# Reshaping a nanobody against a YCII-related domain

The surface this nanobody covers is a helical stretch, a short loop and the edge of a β-strand on a YCII-related domain-containing protein from Alteromonadales. It offers aromatic and aliphatic side chains, a few charges and backbone groups available for pairing.

Target sequence: MLVQFHCIDNVPSQQDKRLENLGAHLAWVEVNMAQICVAGPLKQGEQIVGSLYILDAPSVQQAKTLLFSDPYYLADIWASISIQTFNAYAGNWVGGKNWPTQ

Starting nanobody: QVQLVESGGALVQPGGSLRLSCAASGFTSSDDAYRWYRQAPGKEREWVAYIFSDGSLISYEDSVKGRFTISRDDARNTVYLQMNSLKPEDTAVYYCAKDDTDSTNRVRRSWGQGTQVTVSS

Predicted starting complex, target first:
């Protein structure tokens, strides 16, 4: 199943913590690439203000376990994390048209 | 509302051991994780140890690996930090934190008030 995580950074800017943890974070991404459908920073203008993840896991709980092992989570970069299950009904990243017809 | 109460902080000699306790009361929609942080004088609060609510993932900061052990007792709603081979650099206020997912599917963190650990000869 797919699980979306919308992570919003603490204020003021967390760029210093992101840079300090970037090496460990990228290592975590490489180890878990098969479960990461998409991941990246969210920006407002040139400023990083959050992170977005869509993770593929057997359950919401297992997706949370994966995210919570991210060095960015451990470094306390995020003020909030919102969690929703996701249905990949359309898109060129997800095989085109997958929406219910009947 | 979640409340956390730490206990067990003390003055100990280098090489000594302590066990910190964090008693939790109140719960939201789900338990997610427990953490220990510490804050030394003049420094920012730093992460020490992490345990996922079902025990499936445990992680430690590099400087405490092999010396500190995080564990939980579900019957008592209590999380422990067993601290062995204590060093002067372990001197800090130790904080317990608990992450929960609320009914709006947001992860939120609750903090305790802290317990002082002092390691000196």
């Amino acid at each position: 199943m797919l699980v979306q995580f919308h992570c919003i950074d603490n204020v003021p800017s967390q760029q210093d913590k992101r840079l300090e943890n970037l090496g460990a974070h990228l290592a975590w991404v490489e180890v878990n690439m098969a479960q990461i459908c998409v991941a990246g920073p969210l920006k407002q203008g040139e400023q990083i203000v959050g992170s977005l993840y869509i993770l593929d896991a057997p359950s919401v709980q297992q997706a949370k376990t994966l995210l919570f092992s991210d060095p960015y989570y451990l470094a306390d970069i995020w003020a909030s994390i919102s969690i929703q299950t996701f249905n990949a009904y359309a898109g060129n990243w997800v095989g085109g048209k997958n929406w219910p017809t009947q | 509302q979640v409340q956390l109460v730490e206990s067990g902080g003390a003055l100990v000699q280098p090489g000594g051991s302590l066990r910190l306790s964090c008693a939790a009361s109140g719960f939201t929609s789900s338990d997610d994780a427990y953490r220990w942080y510490r804050q030394a004088p003049g420094k920012e609060r730093e992460w020490v140890a992490y345990i996922f609510s079902d025990g499936s993932l445990i992680s430690y900061e590099d400087s405490v690996k092999g010396r500190f052990t995080i564990s939980r007792d579900d019957a008592r709603n209590t999380v422990y930090l067993q601290m062995n081979s204590l060093k002067p650099e372990d001197t800090a206020v130790y904080y317990c934190a608990k992450d929960d997912t609320d009914s709006t599917n947001r992860v939120r963190r609750s903090w305790g008030q802290g317990t002082q650990v002092t390691v000196s000869s």

At the start, the binder's CDR1 and CDR2 meet the helical stretch around the target's K64, F68 and Y73, while CDR3 pairs with the target's backbone at I81 and I83. Numbering is sequential along each chain and follows no antibody scheme. The structures and every shift in binding are computed, and none has been checked by experiment.

## Round 1: R35L

R35, in CDR1, lies against the target's Y73 and hydrogen-bonds to both its side chain and its backbone. The R35L variant is predicted to be a better binder than the starting design, and becomes the running best.

Leucine keeps only the nonpolar contact, but the binder's R109 now hydrogen-bonds to Y73, and its Y37 to the backbone of the target's L74. A compact side chain probably lets these neighbours settle against the target.

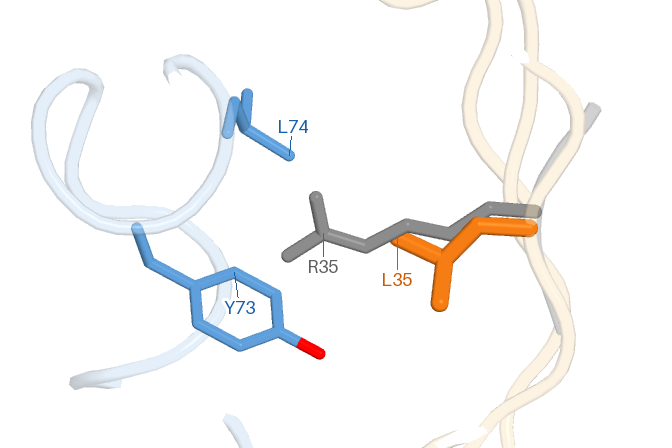
R35L beside the target's Y73 and L74, with the old side chain gray, the new one orange and target residues blue. Only one of the repeated predictions is pictured each time, with dashes for its possible hydrogen bonds; the text goes by what most predictions agree on, which may be fewer bonds.

## Round 2: D99M

D99, in CDR3, touches the target's Y73 and hydrogen-bonds to it. With D99M in place, the binder is predicted to underperform the running best, so aspartate stays.

Methionine reaches the target's F68 as well as Y73, but loses the hydrogen bond, and the binder's R109 switches from the tyrosine's side chain to its backbone. The added nonpolar contact apparently cannot pay for that disturbance.

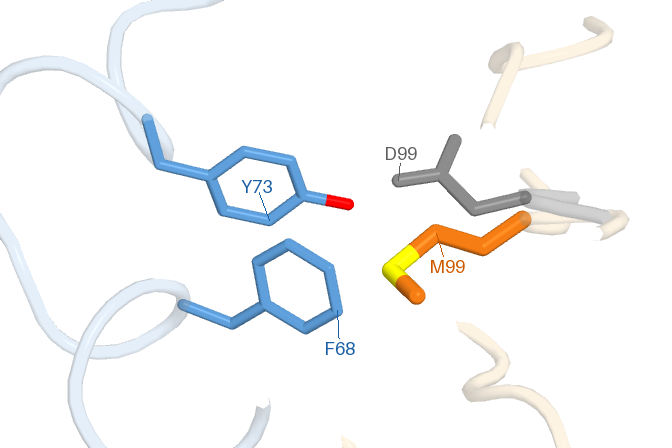
D99M with the target's F68 and Y73.

## Round 3: R106I

R106, in CDR3, rests against S80 on the target's strand. The R106I variant performs better than the running best in the prediction, and is carried forward.

Isoleucine contacts the target's S82 instead, and nothing else changes. Its β-branched shape may favor the extended backbone that pairs with the strand, though the contacts alone do not explain the gain.

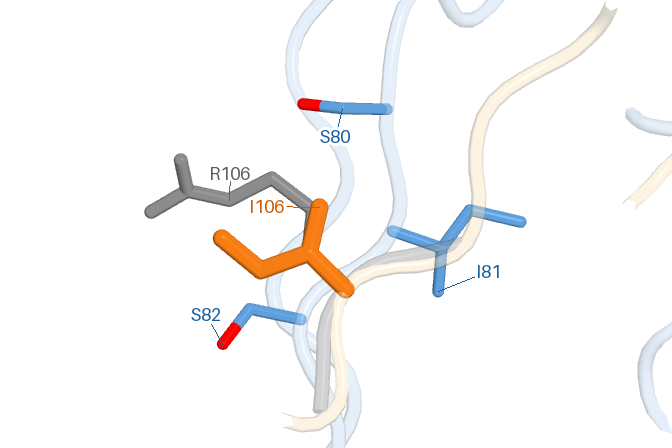
R106I alongside the target's S80, I81 and S82.

## Round 4: F52L

F52, in CDR2, spreads across the target's Q61, K64, T65 and F68. The F52L variant is computed to be a better binder than the running best, so the mutation joins R35L/R106I.

Leucine touches only T65 and F68, while the binder's Y50 gains a hydrogen bond to the F68 backbone. Removing the ring plausibly lets CDR2 seat more snugly on the helix.

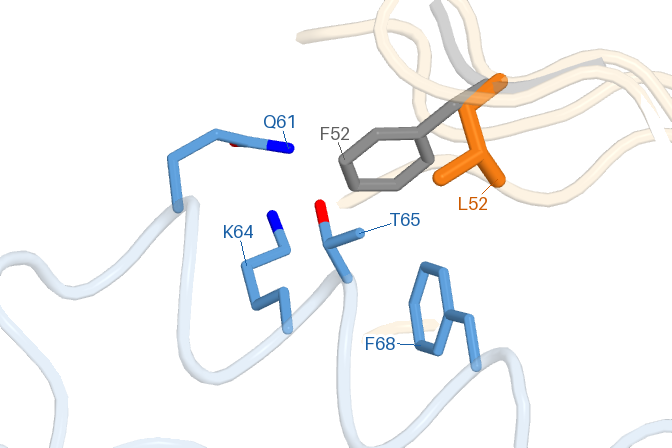
F52L facing the target's Q61, K64, T65 and F68.

## Round 5: S56I

In the running best, S56 of CDR2 hydrogen-bonds to the target's T65. With S56I in place, the binder roughly matches the running best in predicted binding, and serine is retained.

Isoleucine finds no lasting contact, and the binder's D54 loses its hydrogen bond to the target's Q61. Both polar links seem to contribute little.

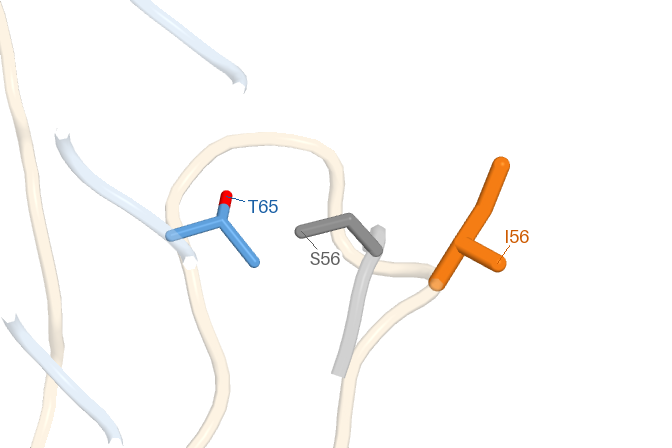
S56I near the target's T65.

## Round 6: L35W

The leucine now at binder position 35 leans on the target's Y73. The L35W variant is predicted to perform far worse than the running best, and is dropped.

Tryptophan touches the target's Y73 and L74, but contacts fall away elsewhere, including binder Y50 with target F68 and binder I106 with target S82. The indole probably wedges the surfaces out of register.

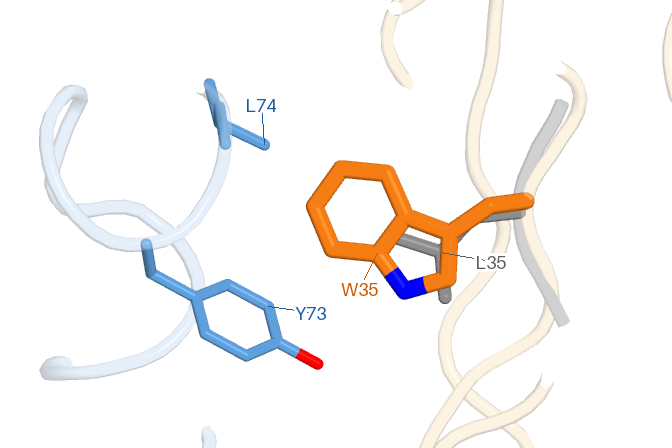
L35W with the target's Y73 and L74.

## Round 7: A33F

A33, in CDR1, only grazes the target's Y73. The A33F variant is modelled as a worse binder than the running best, so alanine stays.

The new ring reaches the target's F68, but the binder's D32 loses its contact with that residue, and its Y50 loses the hydrogen bond to the F68 backbone. Phenylalanine seems to compete for space already well used.

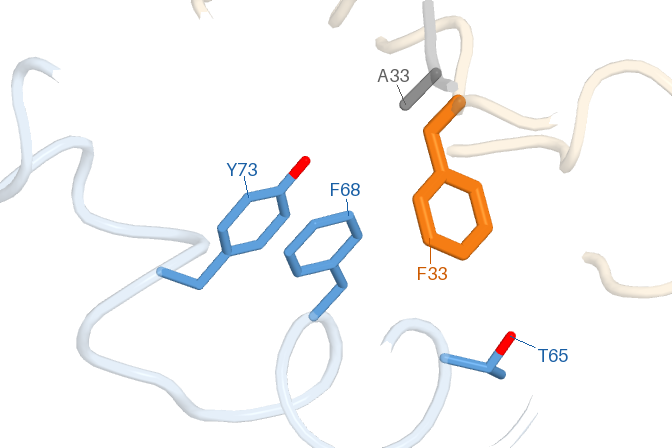
A33F among the target's T65, F68 and Y73.

## Round 8: S56E

This mutation puts a negative charge in place of the binder's S56, the hydrogen-bond partner of the target's T65. With S56E in place, the binder is expected to do about as well as the running best, which stands.

Glutamate has no stable partner on the target, and the binder's V107 slips off the target's F68. Since both a hydrophobe and an acid are tolerated, position 56 is probably peripheral.

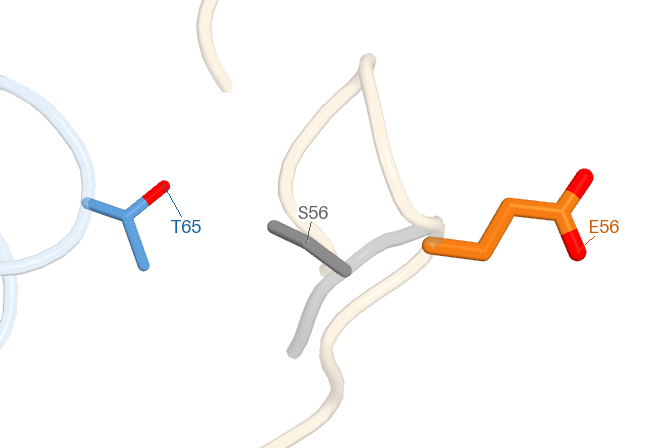
S56E near the target's T65.

## Round 9: A33Y

Tyrosine replaces the binder's A33, with its faint touch on the target's Y73. The A33Y variant performs worse than the running best in the calculation, and is set aside.

The ring meets the target's F68 and Y73, but costs the same D32 and Y50 contacts as phenylalanine did, and the binder's L35 leaves Y73. Both results suggest too little room for an aromatic.

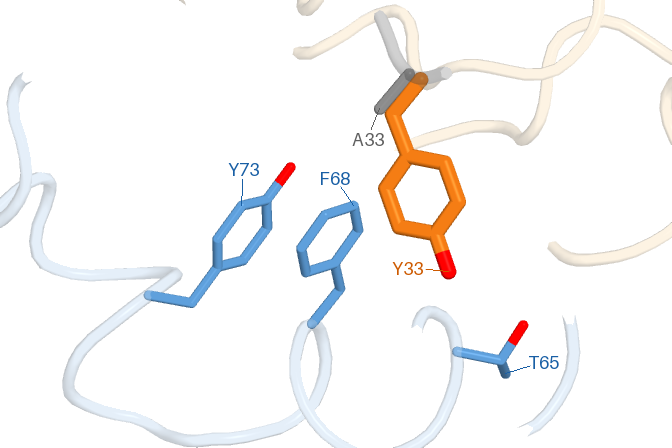
A33Y among the target's T65, F68 and Y73.

## Round 10: I106Y

I106 of CDR3 sits against the target's S82. The I106Y variant is predicted to be a worse binder than the running best, so isoleucine remains.

Tyrosine keeps the S82 contact, while the binder's E44 comes near the target's like-charged E20. That repulsion may contribute, as may the loss of β-branching, which arginine also lacks.

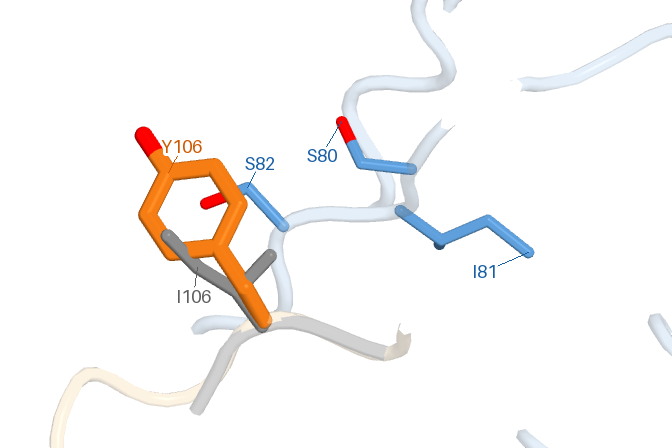
I106Y alongside the target's S80, I81 and S82.

## Round 11: V107D

V107, in CDR3, nestles against the target's F68 and I81 and pairs backbone to backbone with I81. With V107D in place, the binder is predicted to underperform the running best by a wide margin, and valine is kept.

Aspartate holds none of these contacts, and the binder's L35 and D54 also lose interactions. Burying a carboxylate against nonpolar side chains is costly, which likely drives this part of the loop off the strand.

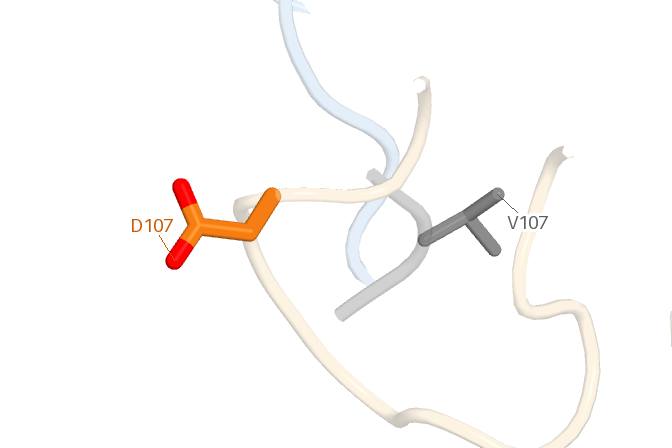
V107D, with the old binder superimposed on the new pose and no target residue near enough to draw.

## Round 12: D32R

D32, in CDR1, forms a salt bridge with the target's K64 and touches its F68. The D32R variant is computed to perform far worse than the running best, and is discarded.

Arginine makes no persistent contact. The binder's D31 takes over the salt bridge, yet its L35 and Y50 both lose hold of the target's Y73. Repulsion from K64 probably shifts the loop, and the substitute bridge does not rescue it.

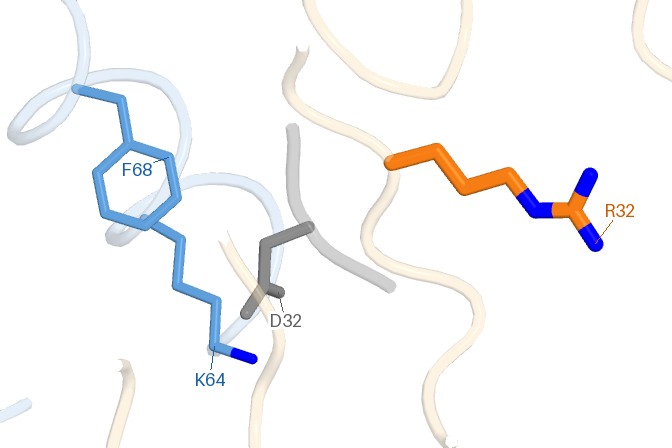
D32R with the target's K64 and F68.

## Round 13: D32M

Here a neutral side chain replaces the binder's D32, the partner of the target's K64 and F68. The D32M variant is predicted to be a far worse binder than the running best, so aspartate stays.

Methionine keeps the F68 contact without the salt bridge, and the binder's L35 and Y50 lose the same contacts as with arginine. Simply removing the charge thus appears enough to unseat the interface.

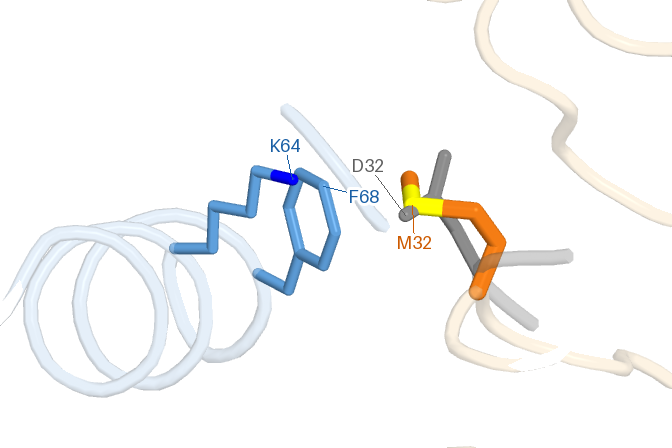
D32M with the target's K64 and F68.

## Round 14: D99M

D99M returns, now on the R35L/F52L/R106I background, where the binder's D99 still hydrogen-bonds to the target's Y73. With it in place, the binder falls far short of the running best in the prediction, and the mutation is dropped.

Methionine touches only Y73, without a hydrogen bond. The binder's R109 again moves to that residue's backbone, while its L35 and Y50 lose contact with it. Aspartate may organize this whole cluster.

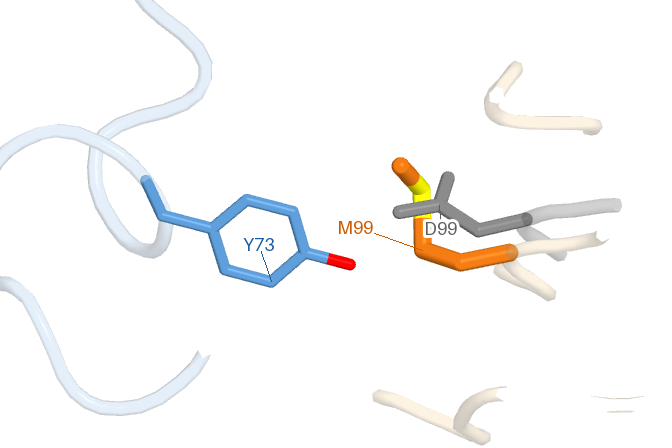
D99M beside the target's Y73.

## Round 15: L52Y

L52 of CDR2 rests on the target's T65 and F68. The L52Y variant is expected to perform worse than the running best, so leucine is retained.

Tyrosine keeps both contacts and adds a hydrogen bond to the target's Q61, but the binder's D32 and Y50 lose their packing against F68. As with phenylalanine, a ring here seems to reach farther at its neighbours' expense.

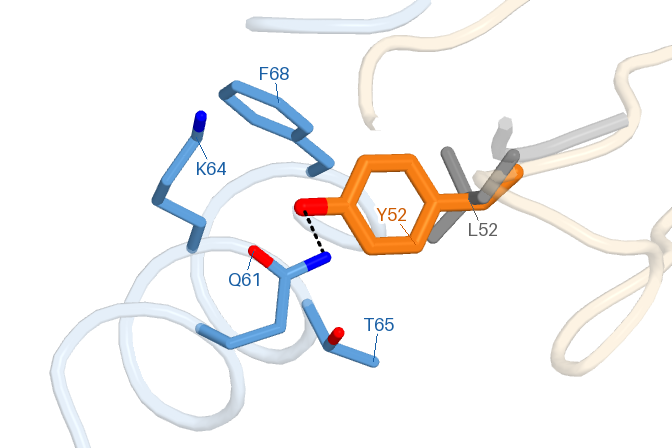
L52Y facing the target's Q61, K64, T65 and F68.

## Round 16: D99I

A branched hydrophobe replaces the binder's D99, the hydrogen-bond partner of the target's Y73. The D99I variant is modelled as a far worse binder than the running best, and is not kept.

Isoleucine contacts the target's F68 and Y73 but cannot hydrogen-bond. The binder's R109 rearranges, and its L35, Y37 and Y50 each lose an interaction. Nonpolar surface again looks a poor substitute for the carboxylate.

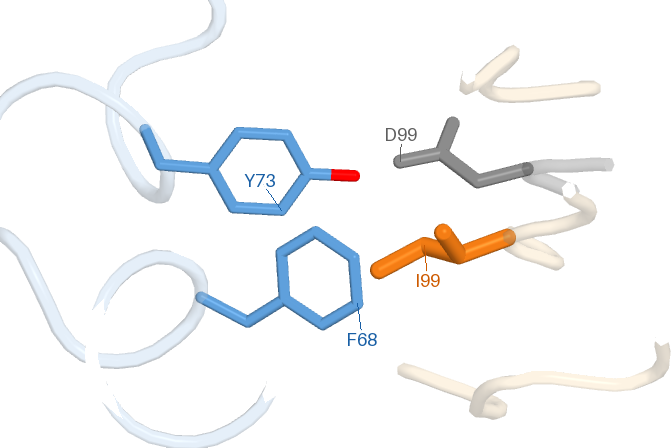
D99I with the target's F68 and Y73.

## Round 17: D99Q

Glutamine offers a longer, neutral, polar side chain where the binder's D99 bonds to the target's Y73. With D99Q in place, the binder is predicted to underperform the running best badly, and aspartate remains.

Glutamine keeps a hydrogen bond to Y73 and touches the target's F68, yet the surrounding binder residues shift much as with isoleucine. A hydrogen bond alone therefore seems insufficient. Aspartate's short reach or its charge probably matters too, perhaps by positioning the binder's R109.

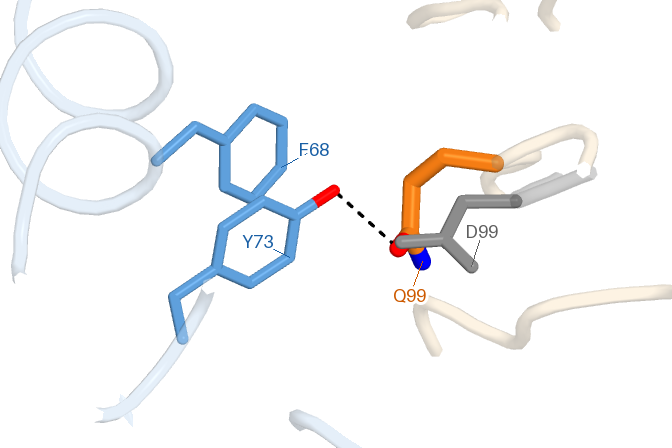
D99Q with the target's F68 and Y73.

## Round 18: D99W

Tryptophan takes the place of the binder's D99 against the target's Y73. The D99W variant is computed to perform far worse than the running best, and is rejected.

The complex cannot be modelled reliably, so no new contacts can be assigned. Lost charge and added bulk would be consistent with the other substitutions here.

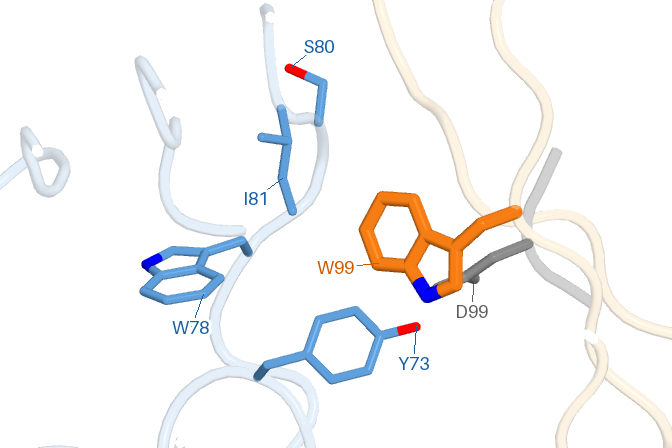
D99W with the target's Y73, W78, S80 and I81.

## The overall best: R35L/F52L/R106I

Final nanobody: QVQLVESGGALVQPGGSLRLSCAASGFTSSDDAYLWYRQAPGKEREWVAYILSDGSLISYEDSVKGRFTISRDDARNTVYLQMNSLKPEDTAVYYCAKDDTDSTNIVRRSWGQGTQVTVSS

This design is predicted to bind far better than the start, and its interface is modelled with confidence. Each retained mutation exchanges a large side chain for a compact aliphatic one.

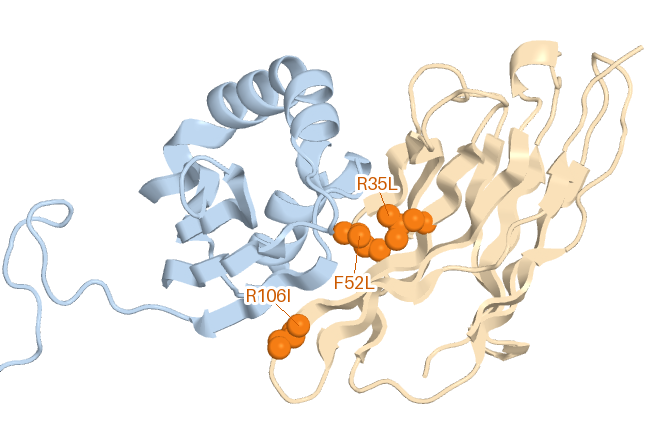
The whole final complex, with the target pale blue, the binder pale orange and the R35L/F52L/R106I side chains as orange spheres.

## What this target wants from a binder

The predictions favor a close fit around the target's F68 and Y73, supported by two binder aspartates: D32 for the salt bridge to the target's K64, and D99 for the hydrogen bond to Y73. Along the target's strand, they favor β-branched hydrophobes in CDR3, with V107 against F68 and I81, and I106 beside S82.

Leucine is the preferred residue among those tried at binder positions 35 and 52, and alanine at 33, while 56 tolerates quite different chemistry. The predictions argue against replacing either aspartate, putting an acid at 107, or placing aromatic rings at 33, 35, 52 or 106. On this surface, a larger side chain often gains a contact of its own while costing its neighbours theirs.